# Side-chain changes in a minibinder against a cyanobacterial SH3 domain-containing protein

The target is an SH3 domain-containing protein from Cyanophyceae, possibly represented here by a single domain.

Target sequence: MSRFLLSTTLSTAIFILPTLSLAGGANAQFPQPNGRGDYYSIQTPGTTSSHLVWQVVSSELNCRSRPGSNSRVVRKLFKGDVINLVSRPKIRRDAKGLPWLFVAKEGSLEDIKTRCFVRGNAQFIKPIPYSFSDLKLGSVLNT

Starting minibinder, 69 residues: MKKLSKREILKIILIIIRNIIFIIHEIRAYLSAKYSDENPFYFKIDEILFYIRVILRYIYRKIYDYLKQ

This is the structural model for those sequences.
Amino acid sequence: MSRFLLSTTLSTAIFILPTLSLAGGANAQFPQPNGRGDYYSIQTPGTTSSHLVWQVVSSELNCRSRPGSNSRVVRKLFKGDVINLVSRPKIRRDAKGLPWLFVAKEGSLEDIKTRCFVRGNAQFIKPIPYSFSDLKLGSVLNT
Amino acid sequence: MKKLSKREILKIILIIIRNIIFIIHEIRAYLSAKYSDENPFYFKIDEILFYIRVILRYIYRKIYDYLKQ
């Protein structure tokens, strides 16, 4: 066993890990809607990863018990709300073949426990980068 | 020997928690794309990872708010 071999291995891993994190975090590519605004894919283009973080862009958005516009409304969401795909982060289709996402609102524990379906269309939602804005360290590190 | 203050230790803990939250998110993104939902085991793993992330964000916010005082 050589200290030199272990040190070389650790140095390589250190450079690889930050590079991968920056590339992943700097990737601005998102799932694209079709010509009617429907999101039939949640895959991050050029990767094997799903895009899990979305934001409500409409003034209101009904979140429902099942896929479909005639399903019971479990809760309402509002413009700016951050929503996470949960449980089975996968496109679900209603009876008309339209896409729906199973989500939980980012927020309190009650928000996170409430799971429901939202219409997967650009009129209502958009993908966003996973943000650390509520986890920023800057001002705290300087104190 | 250099001593670390309570505030310095908590700042290090915040950095560690933030990195763990990021890693959990990346694992969830990878697993959800790779595996179909016909396997209940992957569904349970995703739920566990999501709740761990939620707990870590809560702990992060409590420590962060303490340090902002």

The target site consists largely of loops. Hydrophobic F132, L135, L137, V140 and L141 lie near the C-terminus, along with Y130. Elsewhere, the target offers polar T48, S49, S50 and S87, basic R88, K90 and R115, acidic E106, and a short helix bearing L109 and I112. The binder meets this surface with two helices and their connecting loop.

All structures and binding effects described here are predicted by computation rather than measured experimentally. Each variant is compared with the parent sequence, meaning the best design so far.

## 1. I15A/R28V

Computed binding goes down sharply with I15A/R28V, and no reliable complex is modelled. In the parent sequence, binder I15 rests against target L137, while binder R28 contacts target L52 and hydrogen-bonds to the L85 backbone. Both replacements are shorter, and valine has no side-chain donor, so either could be responsible.

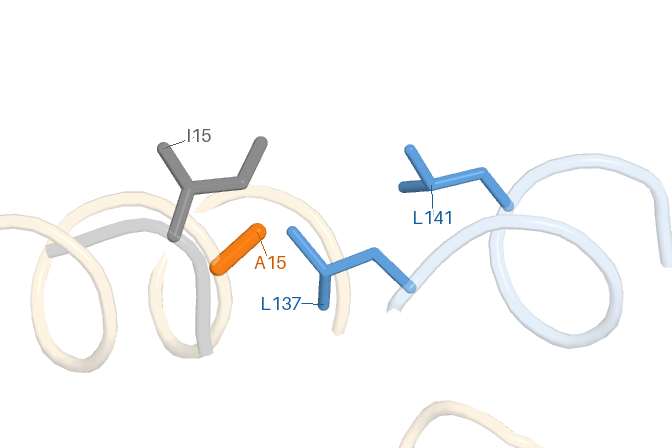
I15A overlaid on the parent pose, with the old side chain gray, the new one orange, and target L137 and L141 blue. Dashes in these pictures mark polar contacts in a single prediction; the description keeps to bonds found in a majority of the models.

## 2. R18D/A29L

R18D/A29L is a far poorer predicted binder, with no dependable placement. Binder R18 normally lies along target F132, L135 and L137, a hydrophobic surface probably ill suited to a short, charged aspartate. Binder A29 makes a backbone hydrogen bond with target S50, a close approach that leucine may obstruct.

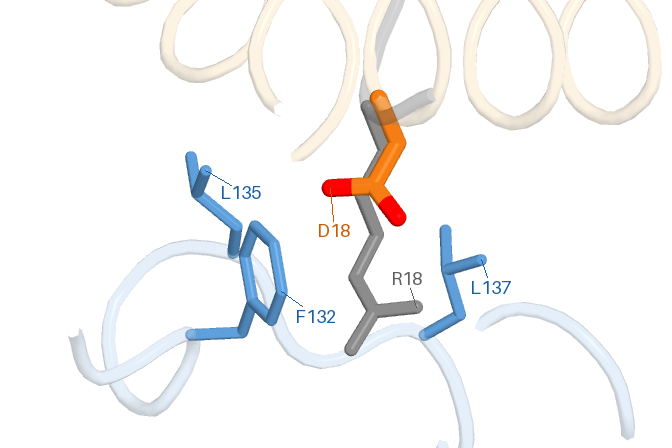
R18D superimposed on the parent pose, beside target F132, L135 and L137.

## 3. D37I/Y51T

D37I/Y51T is predicted to impair binding severely, leaving the binder's position uncertain. In the parent sequence, loop residue D37 forms salt bridges with target K90 and R92, and binder Y51 hydrogen-bonds to target R115. Isoleucine cannot pair with these charges, and threonine may lack the reach of tyrosine.

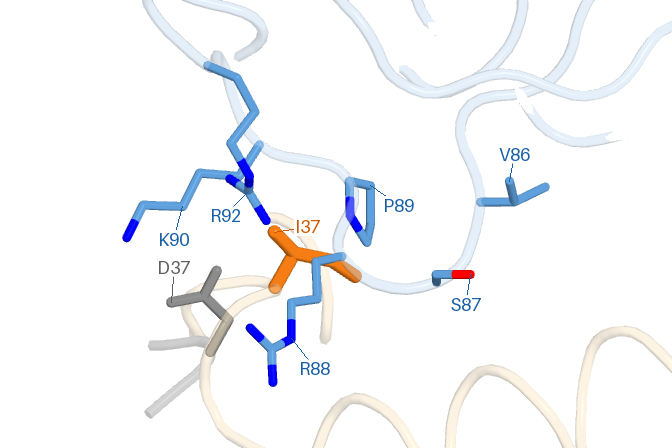
D37I laid onto the parent pose, near target R88, K90 and R92.

## 4. D46N/Y51D

With D46N/Y51D, computed binding goes down. On the binder's second helix, N46 sits closer to target S87, and D51 replaces a hydrogen bond to target R115 with a salt bridge. However, binder S32 and E47 lose hydrogen bonds to target S50 and S87, respectively, which may outweigh the new charge pair.

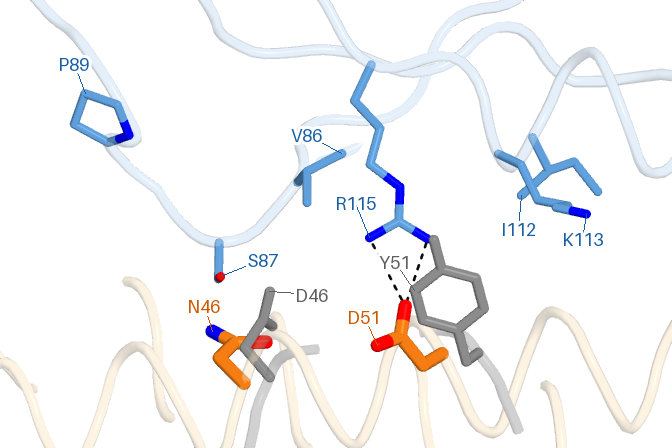
D46N/Y51D with target S87, I112, K113 and R115.

## 5. L14A/D37S

The L14A/D37S variant is a poorer predicted binder. Binder A14 keeps the contact that leucine makes with target L137. Binder S37 touches target K90 and makes a backbone hydrogen bond to R88, but the salt bridges to K90 and R92 disappear, a plausible cost beside this basic loop.

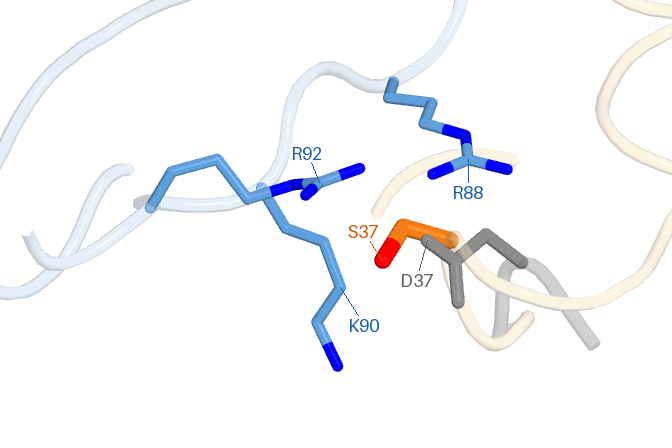
D37S beside target R88, K90 and R92.

## 6. L14F/D46T

L14F/D46T is predicted to impair binding. The larger binder F14 reaches target V140 as well as L137, while binder position 46 remains peripheral. Binder K11, S32 and E47 lose hydrogen bonds to target V140, S50 and S87, respectively, suggesting that the added hydrophobic contact comes with a less favorable overall fit.

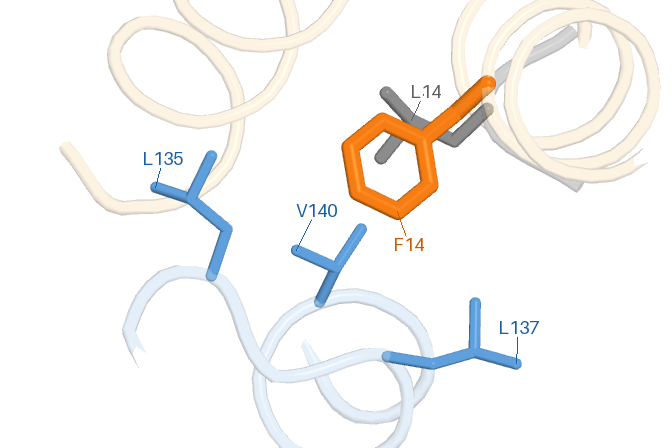
L14F among target L135, L137 and V140.

## 7. R7V/F43D

Computed binding is essentially unchanged by R7V/F43D, and the parent sequence is retained. Binder position 7 loses its hydrogen bond to target T143. Binder position 43 keeps its contact with target S87 but loses R88. Neither the arginine nor the aromatic ring appears essential.

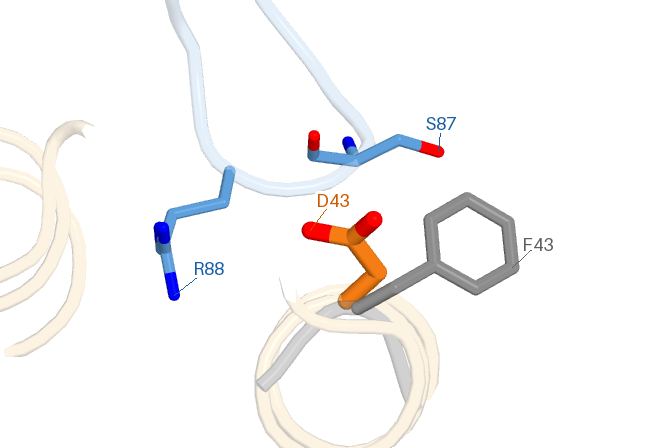
F43D next to target S87 and R88.

## 8. A33D/R53N

A33D/R53N makes a much poorer predicted binder that yields no trustworthy complex. Binder A33 ordinarily sits against target S49 and S50, where there may be little room for a carboxylate. Binder R53 pairs with target E106 and hydrogen-bonds to Y130, and asparagine lacks both its charge and its length.

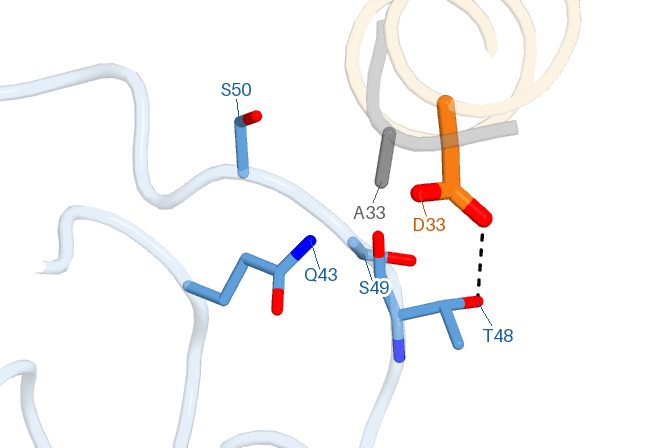
A33D with target T48, S49 and S50.

## 9. R18I/H25V

Computed binding goes down steeply for R18I/H25V, and the binder cannot be placed reliably. In the parent sequence, R18 hydrogen-bonds to the target L135 backbone, and binder H25 leans on target Y130. Although hydrophobic, the replacements are shorter and beta-branched, so they may fit both the surface and the helix less well.

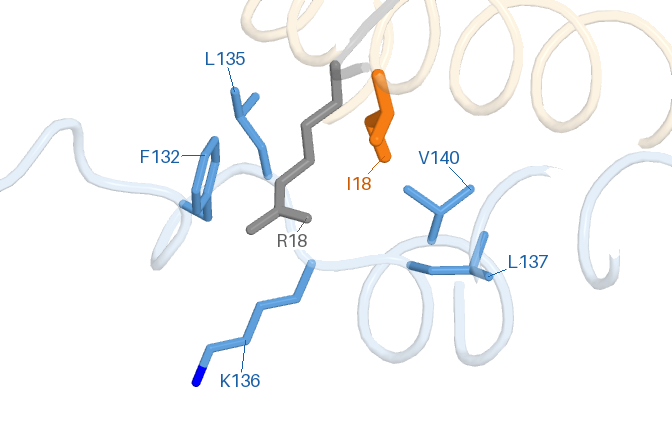
R18I near target F132, L135 and L137.

## 10. R28K/D37S

R28K/D37S is predicted to impair binding greatly, with no well-defined pose. Lysine preserves the charge of binder R28 but may not reproduce its hydrogen bond to the target L85 backbone. D37S again removes the charge facing target K90 and R92, so the lysine cannot be blamed alone.

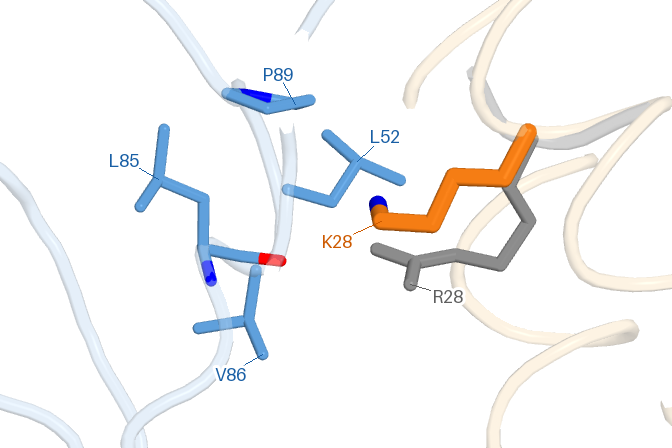
R28K overlaid on the parent pose, with target L52, L85, V86 and P89.

## 11. I21P/R28F

I21P/R28F is a far poorer predicted binder and has no convincing bound arrangement. Binder I21 contacts target Y130 and L135 from within the first helix, which proline is likely to distort. At binder position 28, phenylalanine cannot supply the side-chain hydrogen bond to the target L85 backbone.

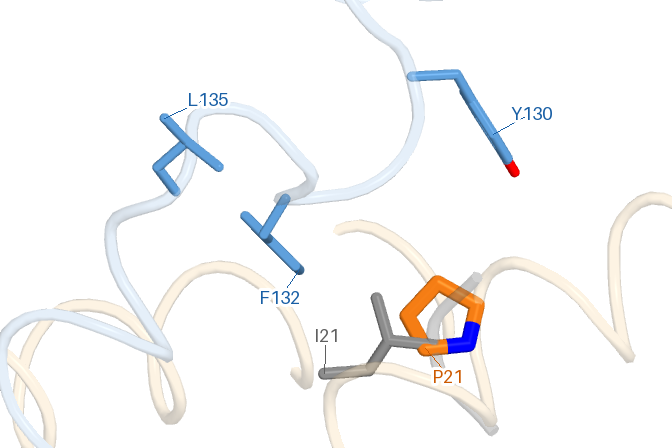
I21P beside target Y130, F132 and L135.

## 12. F43V/V54G

Computed binding goes up with F43V/V54G, which becomes the parent sequence. Both positions lose contact: binder V43 only grazes target S87, and binder G54 largely gives up target I112. Meanwhile, binder D46, F50 and Y51 gain contacts with target S87, A104 and K113, respectively, although binder E47 loses its salt bridge to target R115. Reduced bulk may let the second helix settle differently.

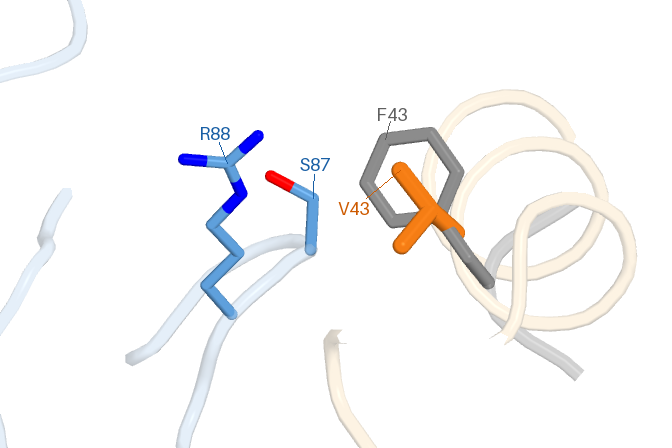
F43V with target S87 and R88.

## 13. R18Y/D37E

R18Y/D37E leaves computed binding about level and is not carried forward. Binder Y18 covers target F132 and L137 as arginine does, suggesting that reach and surface matter more here than charge. Binder E37 stays acidic while its contacts move from target K90 to R88 and P89.

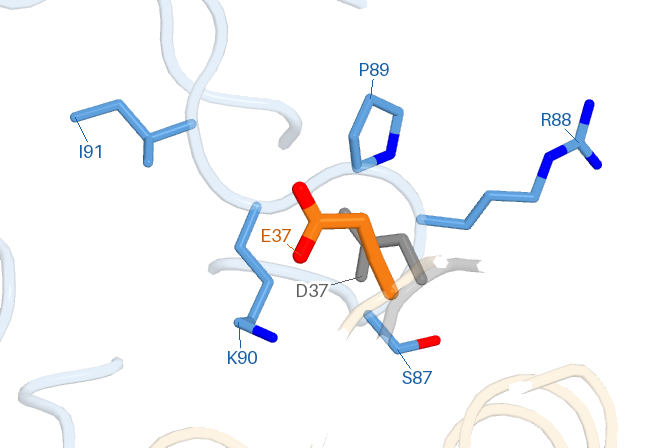
D37E along the target loop from S87 to I91.

## 14. E47D/F50L

E47D/F50L is predicted to improve binding, and both changes enter the parent sequence. Whereas binder E47 only brushes target S87 and R115, D47 forms salt bridges with target R88 and R115. Binder L50 makes much lighter contact than phenylalanine around target N84, V86 and I112. The new charge pairing is a plausible source of the gain, though the smaller neighbor may help it form.

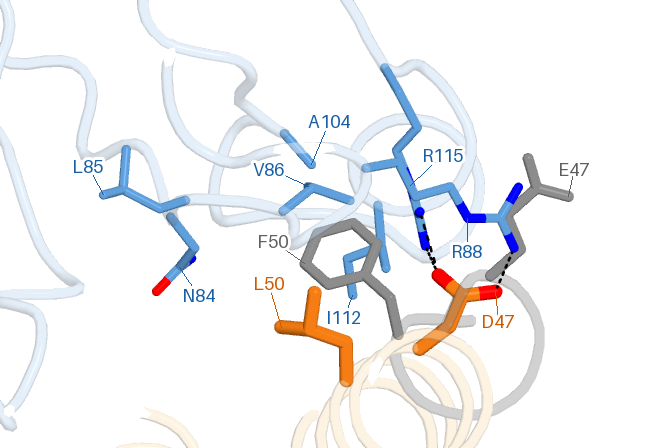
E47D/F50L with target N84, V86, R88, I112 and R115.

## 15. D37S/Y60F

D37S/Y60F sends computed binding far down. Binder S37 hydrogen-bonds to the target S87 backbone but gives up the salt bridge and backbone hydrogen bond with K90. Binder F60 still rests on target L135 and L137, yet without a hydroxyl it loses the hydrogen bonds to the L135 and K136 backbones. Both polar losses may contribute.

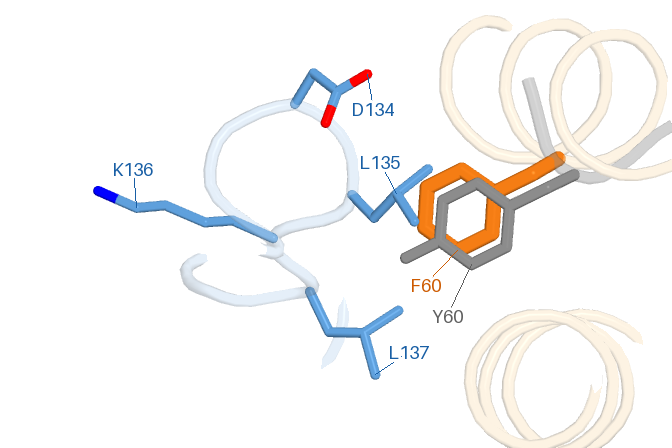
Y60F against target D134, L135, K136 and L137.

## 16. I21L/R57Y

I21L/R57Y is a better predicted binder and takes over as the parent sequence. Binder position 21 shifts from target Y130 and L135 to F132. Binder Y57 forgoes salt bridges with target E106 and D134, lying instead across E106, G107, F132 and L135. Together, the changes may cover the hydrophobic patch well enough to offset the lost charge pairs.

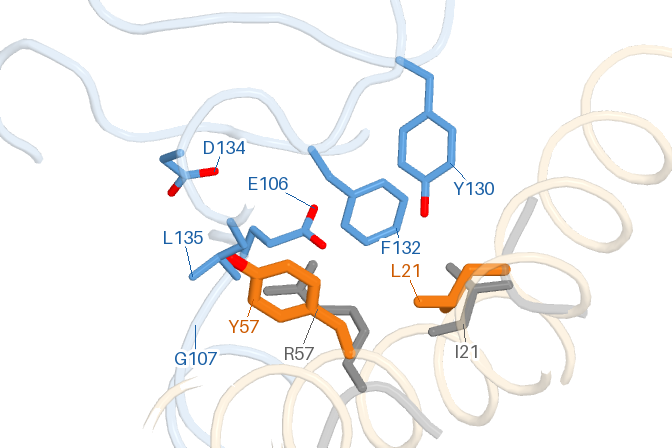
I21L/R57Y with target E106, G107, Y130, F132 and L135.

## 17. L21K/F22L

Computed binding goes down with L21K/F22L. Both binder positions lose target F132: K21 only skims target E106 and Y130, and L22 retains just target Y130. Uncovering F132 probably contributes, as may the loss of the salt bridge between binder D47 and target R88.

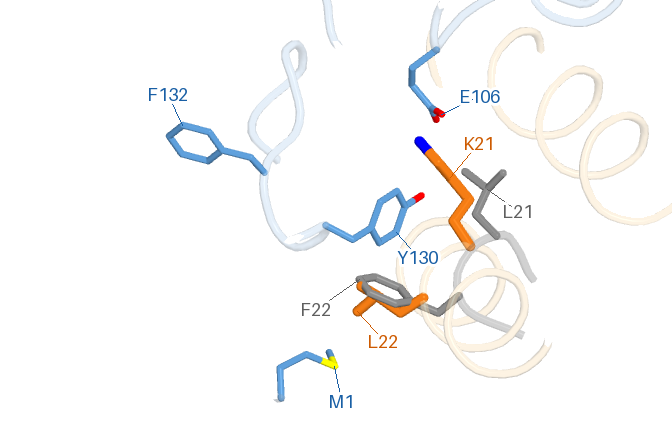
L21K/F22L near target E106, Y130 and F132.

## 18. R28I/S32A

R28I/S32A is predicted to impair binding heavily, and no reliable pose emerges. In the parent sequence, binder R28 hydrogen-bonds to the target L85 backbone, and binder S32 to target S49 and the S50 backbone. Neither new side chain can make such bonds, which may leave this end of the first helix unanchored.

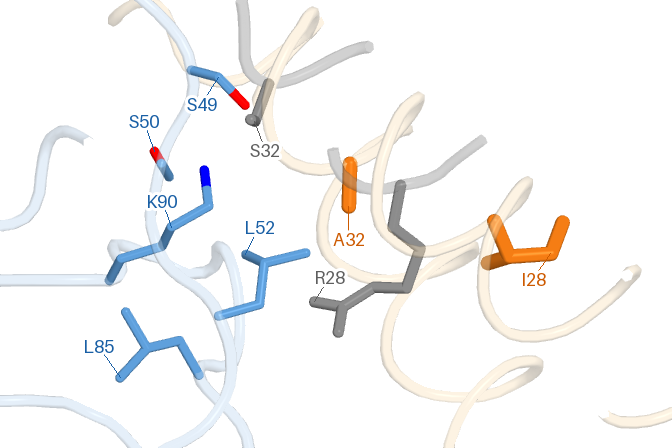
R28I/S32A placed on the parent pose, with target S49, S50, L52 and L85.

## The resulting design and what the target favors

The best design is variant 16, which carries I21L/F43V/E47D/F50L/V54G/R57Y. It is a far better predicted binder than the starting sequence, and its interface is modelled with confidence.

Final sequence: MKKLSKREILKIILIIIRNILFIIHEIRAYLSAKYSDENPFYVKIDDILLYIRGILYYIYRKIYDYLKQ

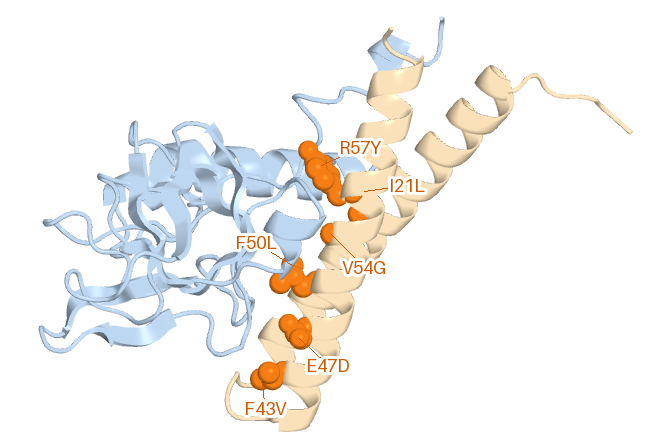
The final complex, with the target pale blue, the binder pale orange, and side chains that differ from the start as orange spheres.

Because every variant combines changes, preferences at single positions are inferences. Over the target's C-terminal patch, the predictions favor broad hydrophobic coverage: binder L21, F22 and Y57 around target F132, and binder L14 and I15 against target L137. Binder position 18 appears to suit a long or aromatic side chain, either arginine or tyrosine. Tyrosine at binder position 60 combines ring contact with a hydrogen bond to the target backbone.

Along the polar loops, the predictions favor binder R28 for the target L85 backbone, and small binder residues A29, S32 and A33 beside target T48 to S50. Acidic side chains suit the basic region, with binder D37 facing target K90 and binder D47 pairing with target R88 and R115. Reduced bulk at binder positions 43, 50 and 54 accompanies better computed binding.

The predictions argue against replacing binder R28, neutralizing position 37, placing proline or lysine at 21, shortening 18, or crowding 29 and 33. An added salt bridge or hydrophobic contact does not ensure better predicted binding, since hydrogen bonds elsewhere in the interface can be lost along the way.